# Designing a minibinder against a HigA family antidote

The target is a HigA family antidote, the antitoxin of an addiction module from an unclassified Janthinobacterium.

Target sequence, possibly one domain of the protein: MSRQHNPPYPGEVIREFLGEMTIPDAATRLGVDHVTLQQVITGAVRISHDMALRLGDVFGTSSEIWSEMQLQFDLYQVGKIKHPKN

Starting binder, 73 residues: MEKYKKLVRRVERAFRKALKNGIFSDDEVDAAAEKIIDEVMKELGIESISYPIRALLKIQFEQLLKEVRKKKQ

Structure prediction before any mutation:
């Protein structure tokens, strides 16, 4: 199995945890504005430190894995720019 | 939201136990995480999880391993 593969898009992971819950309802649970949550899910906004804490609290994870996932995704995107593959 | 919360908690517990009982080289990390995830999934009756969730759980193992290595230098 290849060890190098695309890191997941952070919004995809969030959507998986939400399941059928709507974005407005999820935002309420997270204590954030629903537009902010929508922007994070679509990738328009990175997962902030505050959002990582909230995600960890609500989903029962550490906050660090959300921040690390975002970092790995950011680094992957930079790698694509430096080495474009048509 | 509760769908994966139980999985994440049980996997984290299993990861911590494995790290307490063993030493993992960088070459072993991915395979060890996959094995533990699969074992916990089986215990919970979960037949499959999506790639995004599996990737997040692997990141969790990496973070925990880093914590363990840092504590006892």
């Amino acid at each position: 199995m290849s060890r190098q593969h695309n890191p997941p898009y952070p919004g995809e992971v969030i959507r998986e945890f939400l399941g059928e819950m709507t974005i407005p309802d999820a935002a309420t649970r997270l204590g954030v504005d629903h537009v902010t949550l929508q922007q994070v899910i679509t990738g328009a906004v990175r997962i902030s430190h505050d959002m990582a804490l909230r995600l960890g609290d609500v989903f029962g994870t550490s906050s660090e894995i959300w921040s690390e996932m975002q970092l790995q995704f950011d680094l992957y995107q930079v790698g694509k720019i430096k080495h474009p593959k048509n | 939201m509760e769908k994966y919360k139980k999985l994440v908690r049980r996997v984290e517990r299993a990861f911590r136990k494995a790290l307490k009982n063993g030493i993992f080289s960088d070459d072993e990390v991915d395979a060890a995480a996959e094995k533990i995830i699969d074992e916990v999934m089986k215990e919970l009756g979960i037949e499959s999880i999506s790639y995004p969730i599996r990737a997040l759980l692997k990141i969790q193992f990496e973070q925990l391993l880093k914590e363990v290595r840092k504590k006892k230098q």

The site centres on the target's nonpolar Val13, Phe17, Ile65, Trp66 and Met69, bordered by Pro8, Glu16, Glu64, Glu68 and Gln72. The binder meets it mainly with helix 3, helped by helix 1 and the N-terminal loop.

All structures and outcomes here are computed, not measured. Each step edits the best binder so far, the incumbent, and is compared with it.

## Step 1: p.Asp30Ile

What p.Asp30Ile does is leave predicted binding about as it was. Neither side chain makes steady target contact from this position in helix 2, so the added nonpolar surface has no evident partner. The starting binder remains the incumbent.

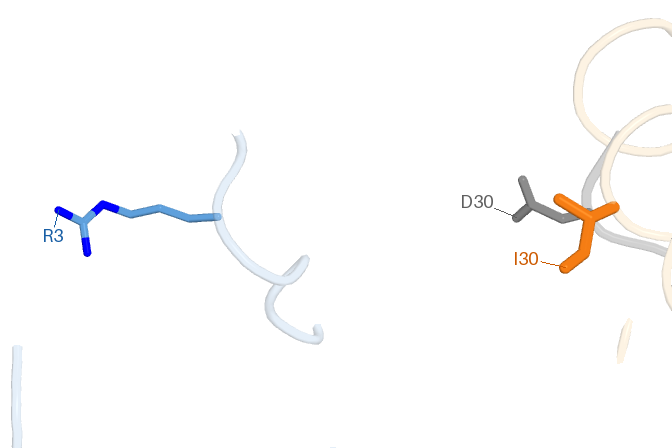
The p.Asp30Ile edit near target Arg3, with the old side chain gray, the new one orange and target residues blue. Dashes in these pictures mark polar contacts in a single prediction; only those that persist from model to model count as bonds in the text.

## Step 2: p.Gln63Leu

With p.Gln63Leu in place, the binder is predicted to outperform the incumbent. Glutamine, in helix 3, packs only against target Glu68, whereas leucine also reaches Glu64 and Ile65. It probably suits this spot because it can cover both the isoleucine and the hydrocarbon stems of the glutamates. The edit is carried forward.

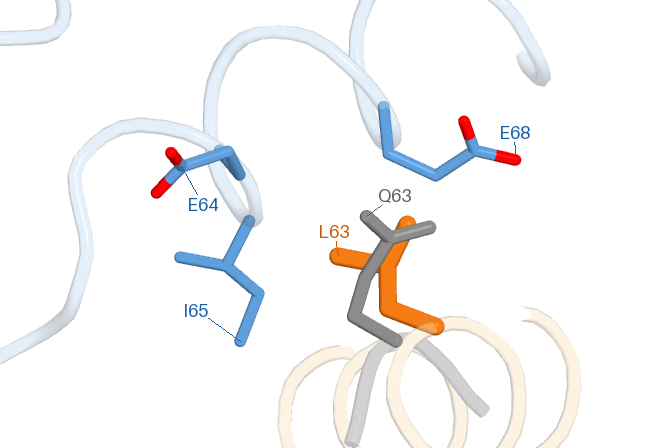
The p.Gln63Leu edit with target Glu64, Ile65 and Glu68.

## Step 3: p.Tyr51Val and p.Ile59Leu

Carrying p.Tyr51Val and p.Ile59Leu, the binder roughly matches the incumbent in modelled binding. In helix 3, valine gives up the tyrosine's faint touch on target Asn6. Leu59 keeps target Glu68 and Met69 but trades Pro8 and Gln72 for Ile65. Binder Met1 gains a backbone hydrogen bond to target Phe17, while binder Glu62 loses its bond to Gln72. Gains and losses may cancel, and neither edit is kept.

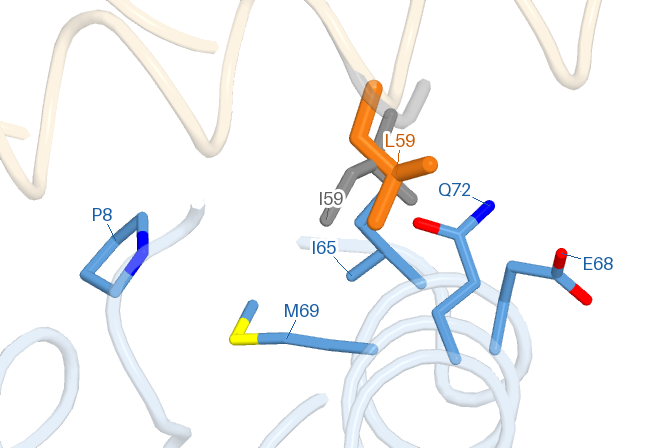
The p.Ile59Leu edit with target Pro8, Ile65, Glu68, Met69 and Gln72.

## Step 4: p.Ser50Asn

With p.Ser50Asn, the predicted hold on the target is essentially unchanged. Both residues hydrogen-bond to target Glu16 from the loop before helix 3, and asparagine adds some packing against it. Either small hydrogen-bond donor seems to serve, and serine stays.

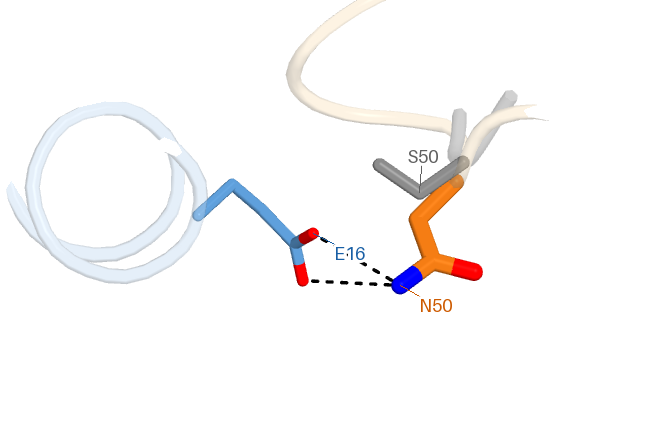
The p.Ser50Asn edit with target Glu16.

## Step 5: p.Ile53Val and p.Leu63Asn

On making p.Ile53Val and p.Leu63Asn, predicted binding goes down. Valine preserves the packing of helix 3 against target Glu16 and Phe17. Asn63, like the original glutamine, reaches only target Glu68, giving up Glu64 and Ile65. The return to a polar amide is the likelier cause, although the edits are not separated. Both are discarded.

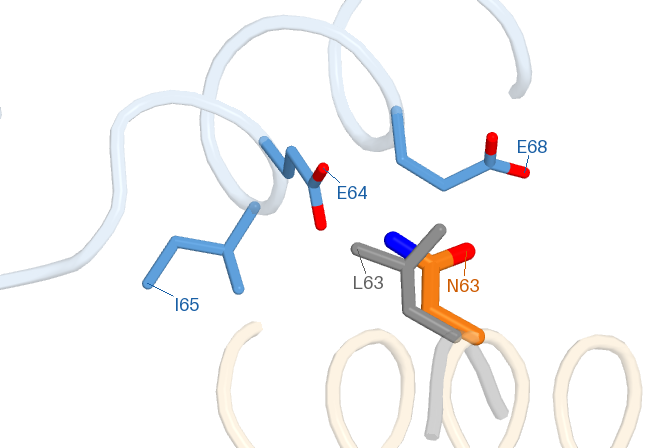
The p.Leu63Asn edit with target Glu64, Ile65 and Glu68.

## Step 6: p.Leu56Ile

With p.Leu56Ile in place, the target is predicted to be engaged about as well as by the incumbent. This helix 3 residue occupies the centre of the site, and both isomers pack against target Val13, Phe17, Ile65, Trp66 and Met69. The patch apparently tolerates a shift in branching when size and nonpolar character are preserved. Leucine stays.

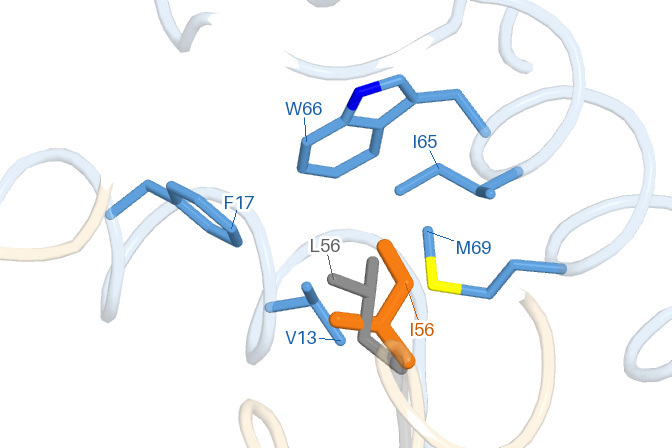
The p.Leu56Ile edit with target Val13, Phe17, Ile65, Trp66 and Met69.

## Step 7: p.Tyr4Phe

The p.Tyr4Phe edit leaves computed binding much as it was. From the N-terminal loop, either ring packs against target Glu16 and Phe17, suggesting that the hydroxyl contributes little. Tyrosine stays.

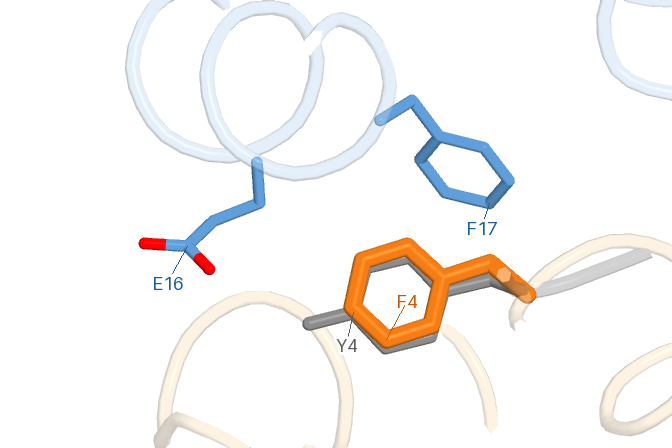
The p.Tyr4Phe edit with target Glu16 and Phe17.

## Step 8: p.Tyr4Gln and p.Ile59Val

With p.Tyr4Gln and p.Ile59Val in place, the binder is expected to perform on a par with the incumbent. Gln4 still packs against target Phe17 and hydrogen-bonds to the backbone of Glu16, perhaps compensating for the missing ring. Val59, like leucine earlier, contacts target Ile65, Glu68 and Met69 but loses Pro8 and Gln72. Both positions appear to allow some variety, and neither edit is adopted.

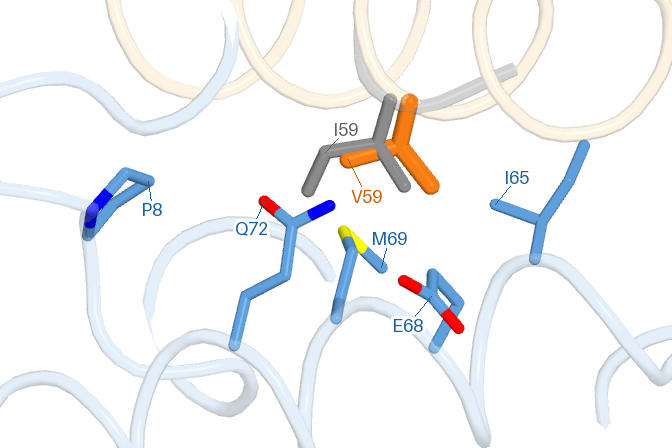
The p.Ile59Val edit with target Pro8, Ile65, Glu68, Met69 and Gln72.

## Step 9: p.Leu56Arg and p.Ile59His

A binder carrying p.Leu56Arg and p.Ile59His falls far below the incumbent in predicted binding. It can no longer be placed reliably on the target, so its contacts are unknown. The original residues cover the nonpolar centre, including target Met69. Burying a charged arginine and a polar histidine there would probably be costly, though their shares of the loss cannot be assigned. Both are discarded.

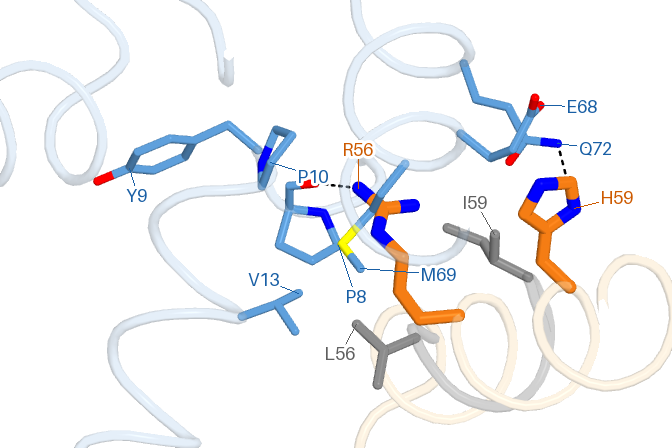
The p.Leu56Arg and p.Ile59His edits with target Pro8, Val13, Met69 and neighbouring residues.

## Step 10: p.Leu56Phe and p.Glu62Ser

With p.Leu56Phe and p.Glu62Ser, the modelled grip on the target is about the same. Phe56 keeps all of leucine's partners and adds target Thr61, which binder Val8 ceases to touch. Ser62, in helix 3, loses the glutamate's hydrogen bond to target Gln72. The centre evidently has room for a ring, but a gain there could mask a loss at position 62. The incumbent stands.

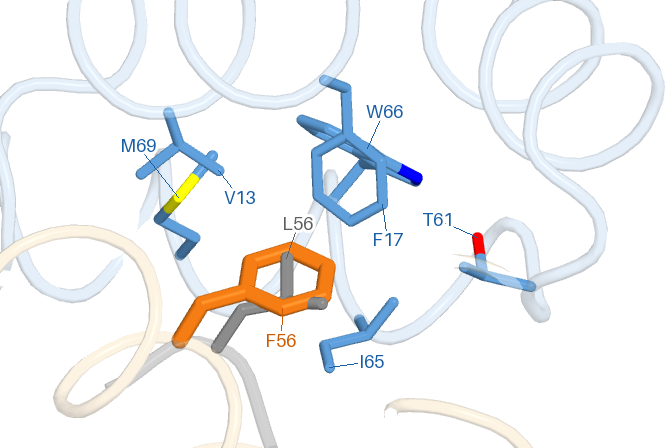
The p.Leu56Phe edit with target Val13, Phe17, Thr61, Ile65, Trp66 and Met69.

## Step 11: p.Val8Phe

On introducing p.Val8Phe, predicted binding goes up. In the incumbent, this helix 1 valine touches only target Thr61. Phenylalanine also reaches Phe17 and Ile65, plausibly filling space beside the nonpolar centre that valine is too short to occupy. The edit is carried forward alongside Leu63.

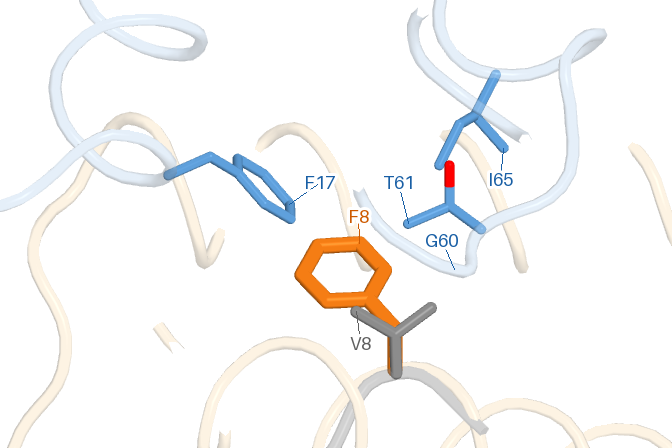
The p.Val8Phe edit with target Phe17, Gly60, Thr61 and Ile65.

## Step 12: p.Asp27Glu

With p.Asp27Glu in place, modelled engagement of the target is about equal to the incumbent's. The edit lengthens a helix 2 side chain while keeping its charge, and neither version makes lasting target contact. Aspartate stays.

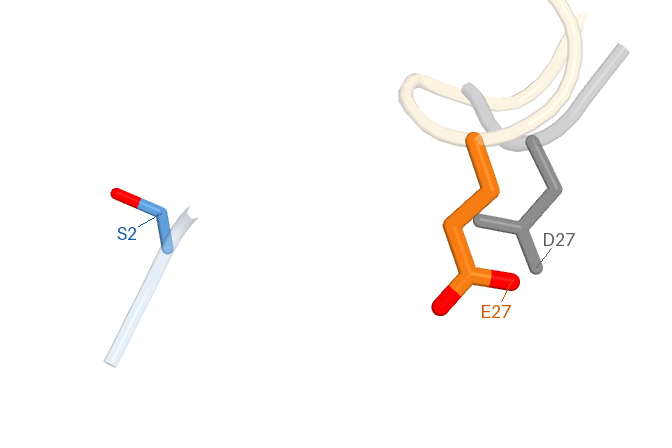
The p.Asp27Glu edit near target Ser2.

## Step 13: p.Tyr4Asp and p.Glu62Gln

Together, p.Tyr4Asp and p.Glu62Gln reduce predicted binding. In this incumbent, Tyr4 both packs against and hydrogen-bonds to target Glu16, whereas aspartate retains only the contact with Phe17. Gln62 preserves the hydrogen bond to target Gln72. Since neutral replacements at position 4 are tolerated, repulsion between Asp4 and target Glu16 is a reasonable suspect, though it is not isolated. Neither edit is kept.

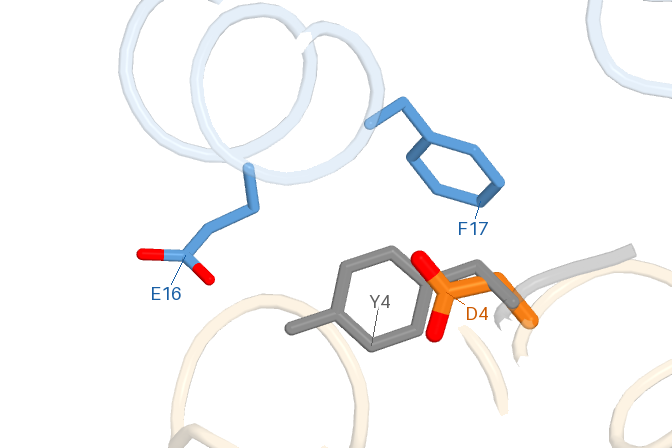
The p.Tyr4Asp edit with target Glu16 and Phe17.

## Step 14: p.Phe15Ser and p.Pro52Gly

With p.Phe15Ser and p.Pro52Gly in place, the binder is predicted to surpass the incumbent. Position 15, in helix 1, has no steady target contact before or after. Early in helix 3, Pro52 packs against target Glu12 and Val13, while glycine only grazes Pro8 and Val13. Binder Tyr51 gains packing on target Pro8, and binder Leu56 loses Val13. Removing proline may let the helix settle differently, but the contacts give no clear explanation and neither edit can be credited alone. Both are carried forward.

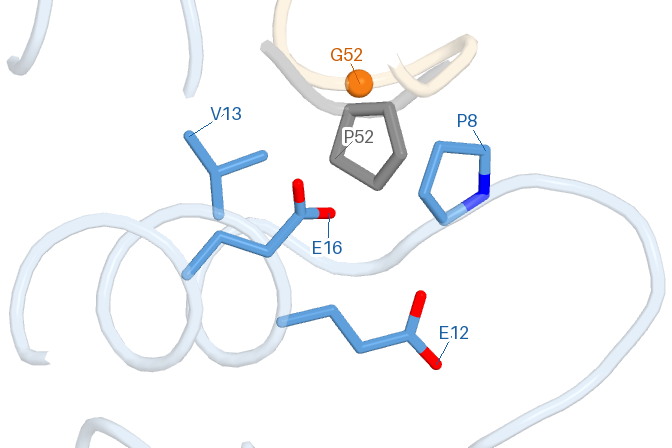
The p.Pro52Gly edit with target Pro8, Glu12, Val13 and Glu16.

## Step 15: p.Tyr4Glu and p.Gly52Phe

Carrying p.Tyr4Glu and p.Gly52Phe, the binder underperforms the incumbent in computed binding. Glu4, like aspartate, keeps target Phe17 but loses Glu16, again suggesting a conflict of charges. Phe52 packs against target Pro8, Glu12 and Val13, yet its bulk may shift helix 3, since binder Glu62 loses its hydrogen bond to target Gln72. Either edit could be responsible, and both are dropped.

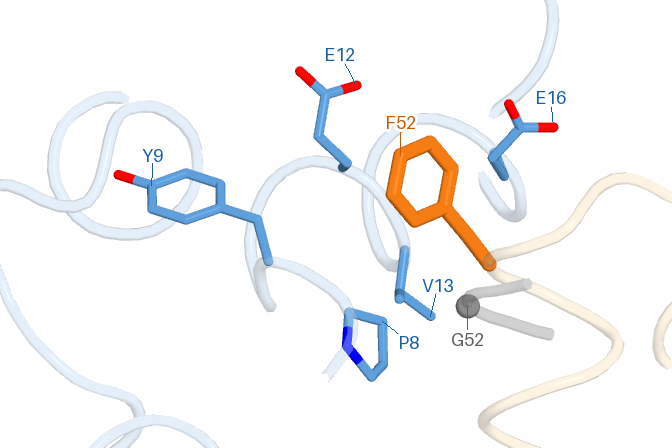
The p.Gly52Phe edit with target Pro8, Tyr9, Glu12, Val13 and Glu16.

## Step 16: p.Phe8Met

With p.Phe8Met, the predicted hold on the target loosens. Methionine keeps target Phe17 and Thr61 but, like the original valine, misses Ile65. Nonpolar character alone therefore seems insufficient, and the broad, rigid ring probably bridges these residues better. Phenylalanine stays.

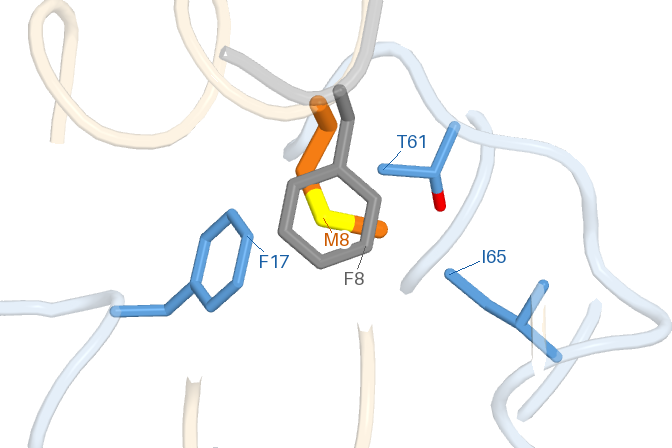
The p.Phe8Met edit with target Phe17, Thr61 and Ile65.

## Step 17: p.Arg9Leu and p.Lys72Asn

After p.Arg9Leu and p.Lys72Asn, expected binding rises. The edits remove positive charges from helix 1 and the far end of helix 3. Neither position makes steady target contact before or after, so the contacts do not explain the gain. Both edits are carried forward, with their separate effects unknown.

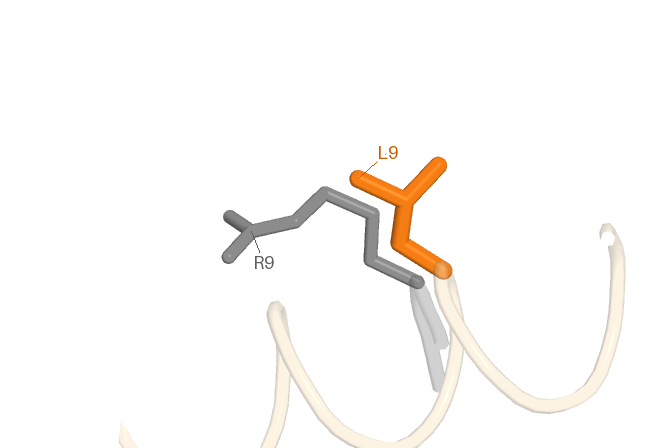
The p.Arg9Leu edit, with no target residue close enough to be drawn.

## Step 18: p.Tyr51Phe

With p.Tyr51Phe in place, the target is predicted to be engaged about as well as before. Tyrosine hydrogen-bonds to the backbone of target Asn6 and packs against Pro8. Phenylalanine loses the bond but packs against both residues, suggesting that the hydroxyl is dispensable. Tyrosine stays.

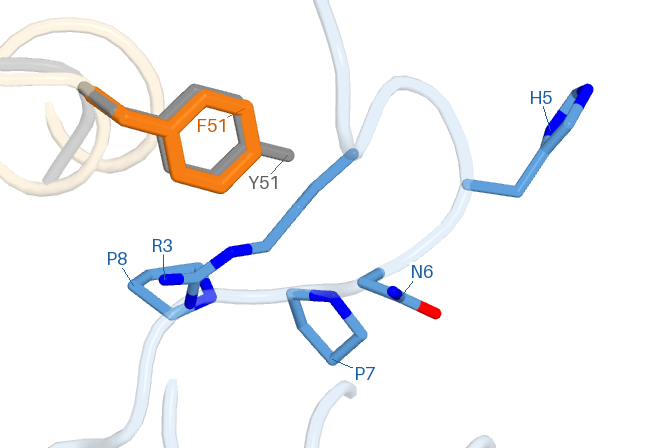
The p.Tyr51Phe edit with target Arg3, His5, Asn6, Pro7 and Pro8.

## The resulting binder

The best design is the one from step 17, combining p.Val8Phe, p.Arg9Leu, p.Phe15Ser, p.Pro52Gly, p.Gln63Leu and p.Lys72Asn. It is predicted to bind far better than the starting binder, and its interface is modelled with confidence.

Final sequence: MEKYKKLFLRVERASRKALKNGIFSDDEVDAAAEKIIDEVMKELGIESISYGIRALLKIQFELLLKEVRKKNQ

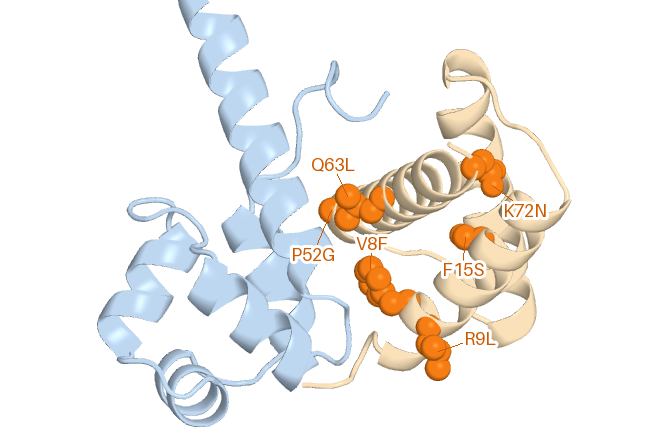
The whole final complex, with the target pale blue, the binder pale orange and the side chains that differ from the start as orange spheres.

## What this target wants

The predictions favor a nonpolar face over target Phe17, Ile65, Trp66 and Met69. Binder position 56 covers the centre and accepts leucine, isoleucine or phenylalanine, supported by branched aliphatic residues at 53 and 59. The clearest gains come from phenylalanine at 8 and leucine at 63, both of which extend this face onto target Ile65.

At the margins, binder Met1 packs against a patch including target Leu18, Met21 and Phe59, though no alternative is tested. Position 4 tolerates an aromatic ring or glutamine, 50 a small hydrogen-bond donor, and 51 some variety. Glycine at 52 belongs to a favorable pair, as do the edits away from the interface, so none is individually established.

The predictions argue against valine or methionine at 8 and, with less certainty where edits are paired, against polar amides at 63, acids at 4 beside target Glu16, and a bulky ring at 52. Above all, they disfavor replacing the nonpolar pair at 56 and 59 with charged and polar side chains.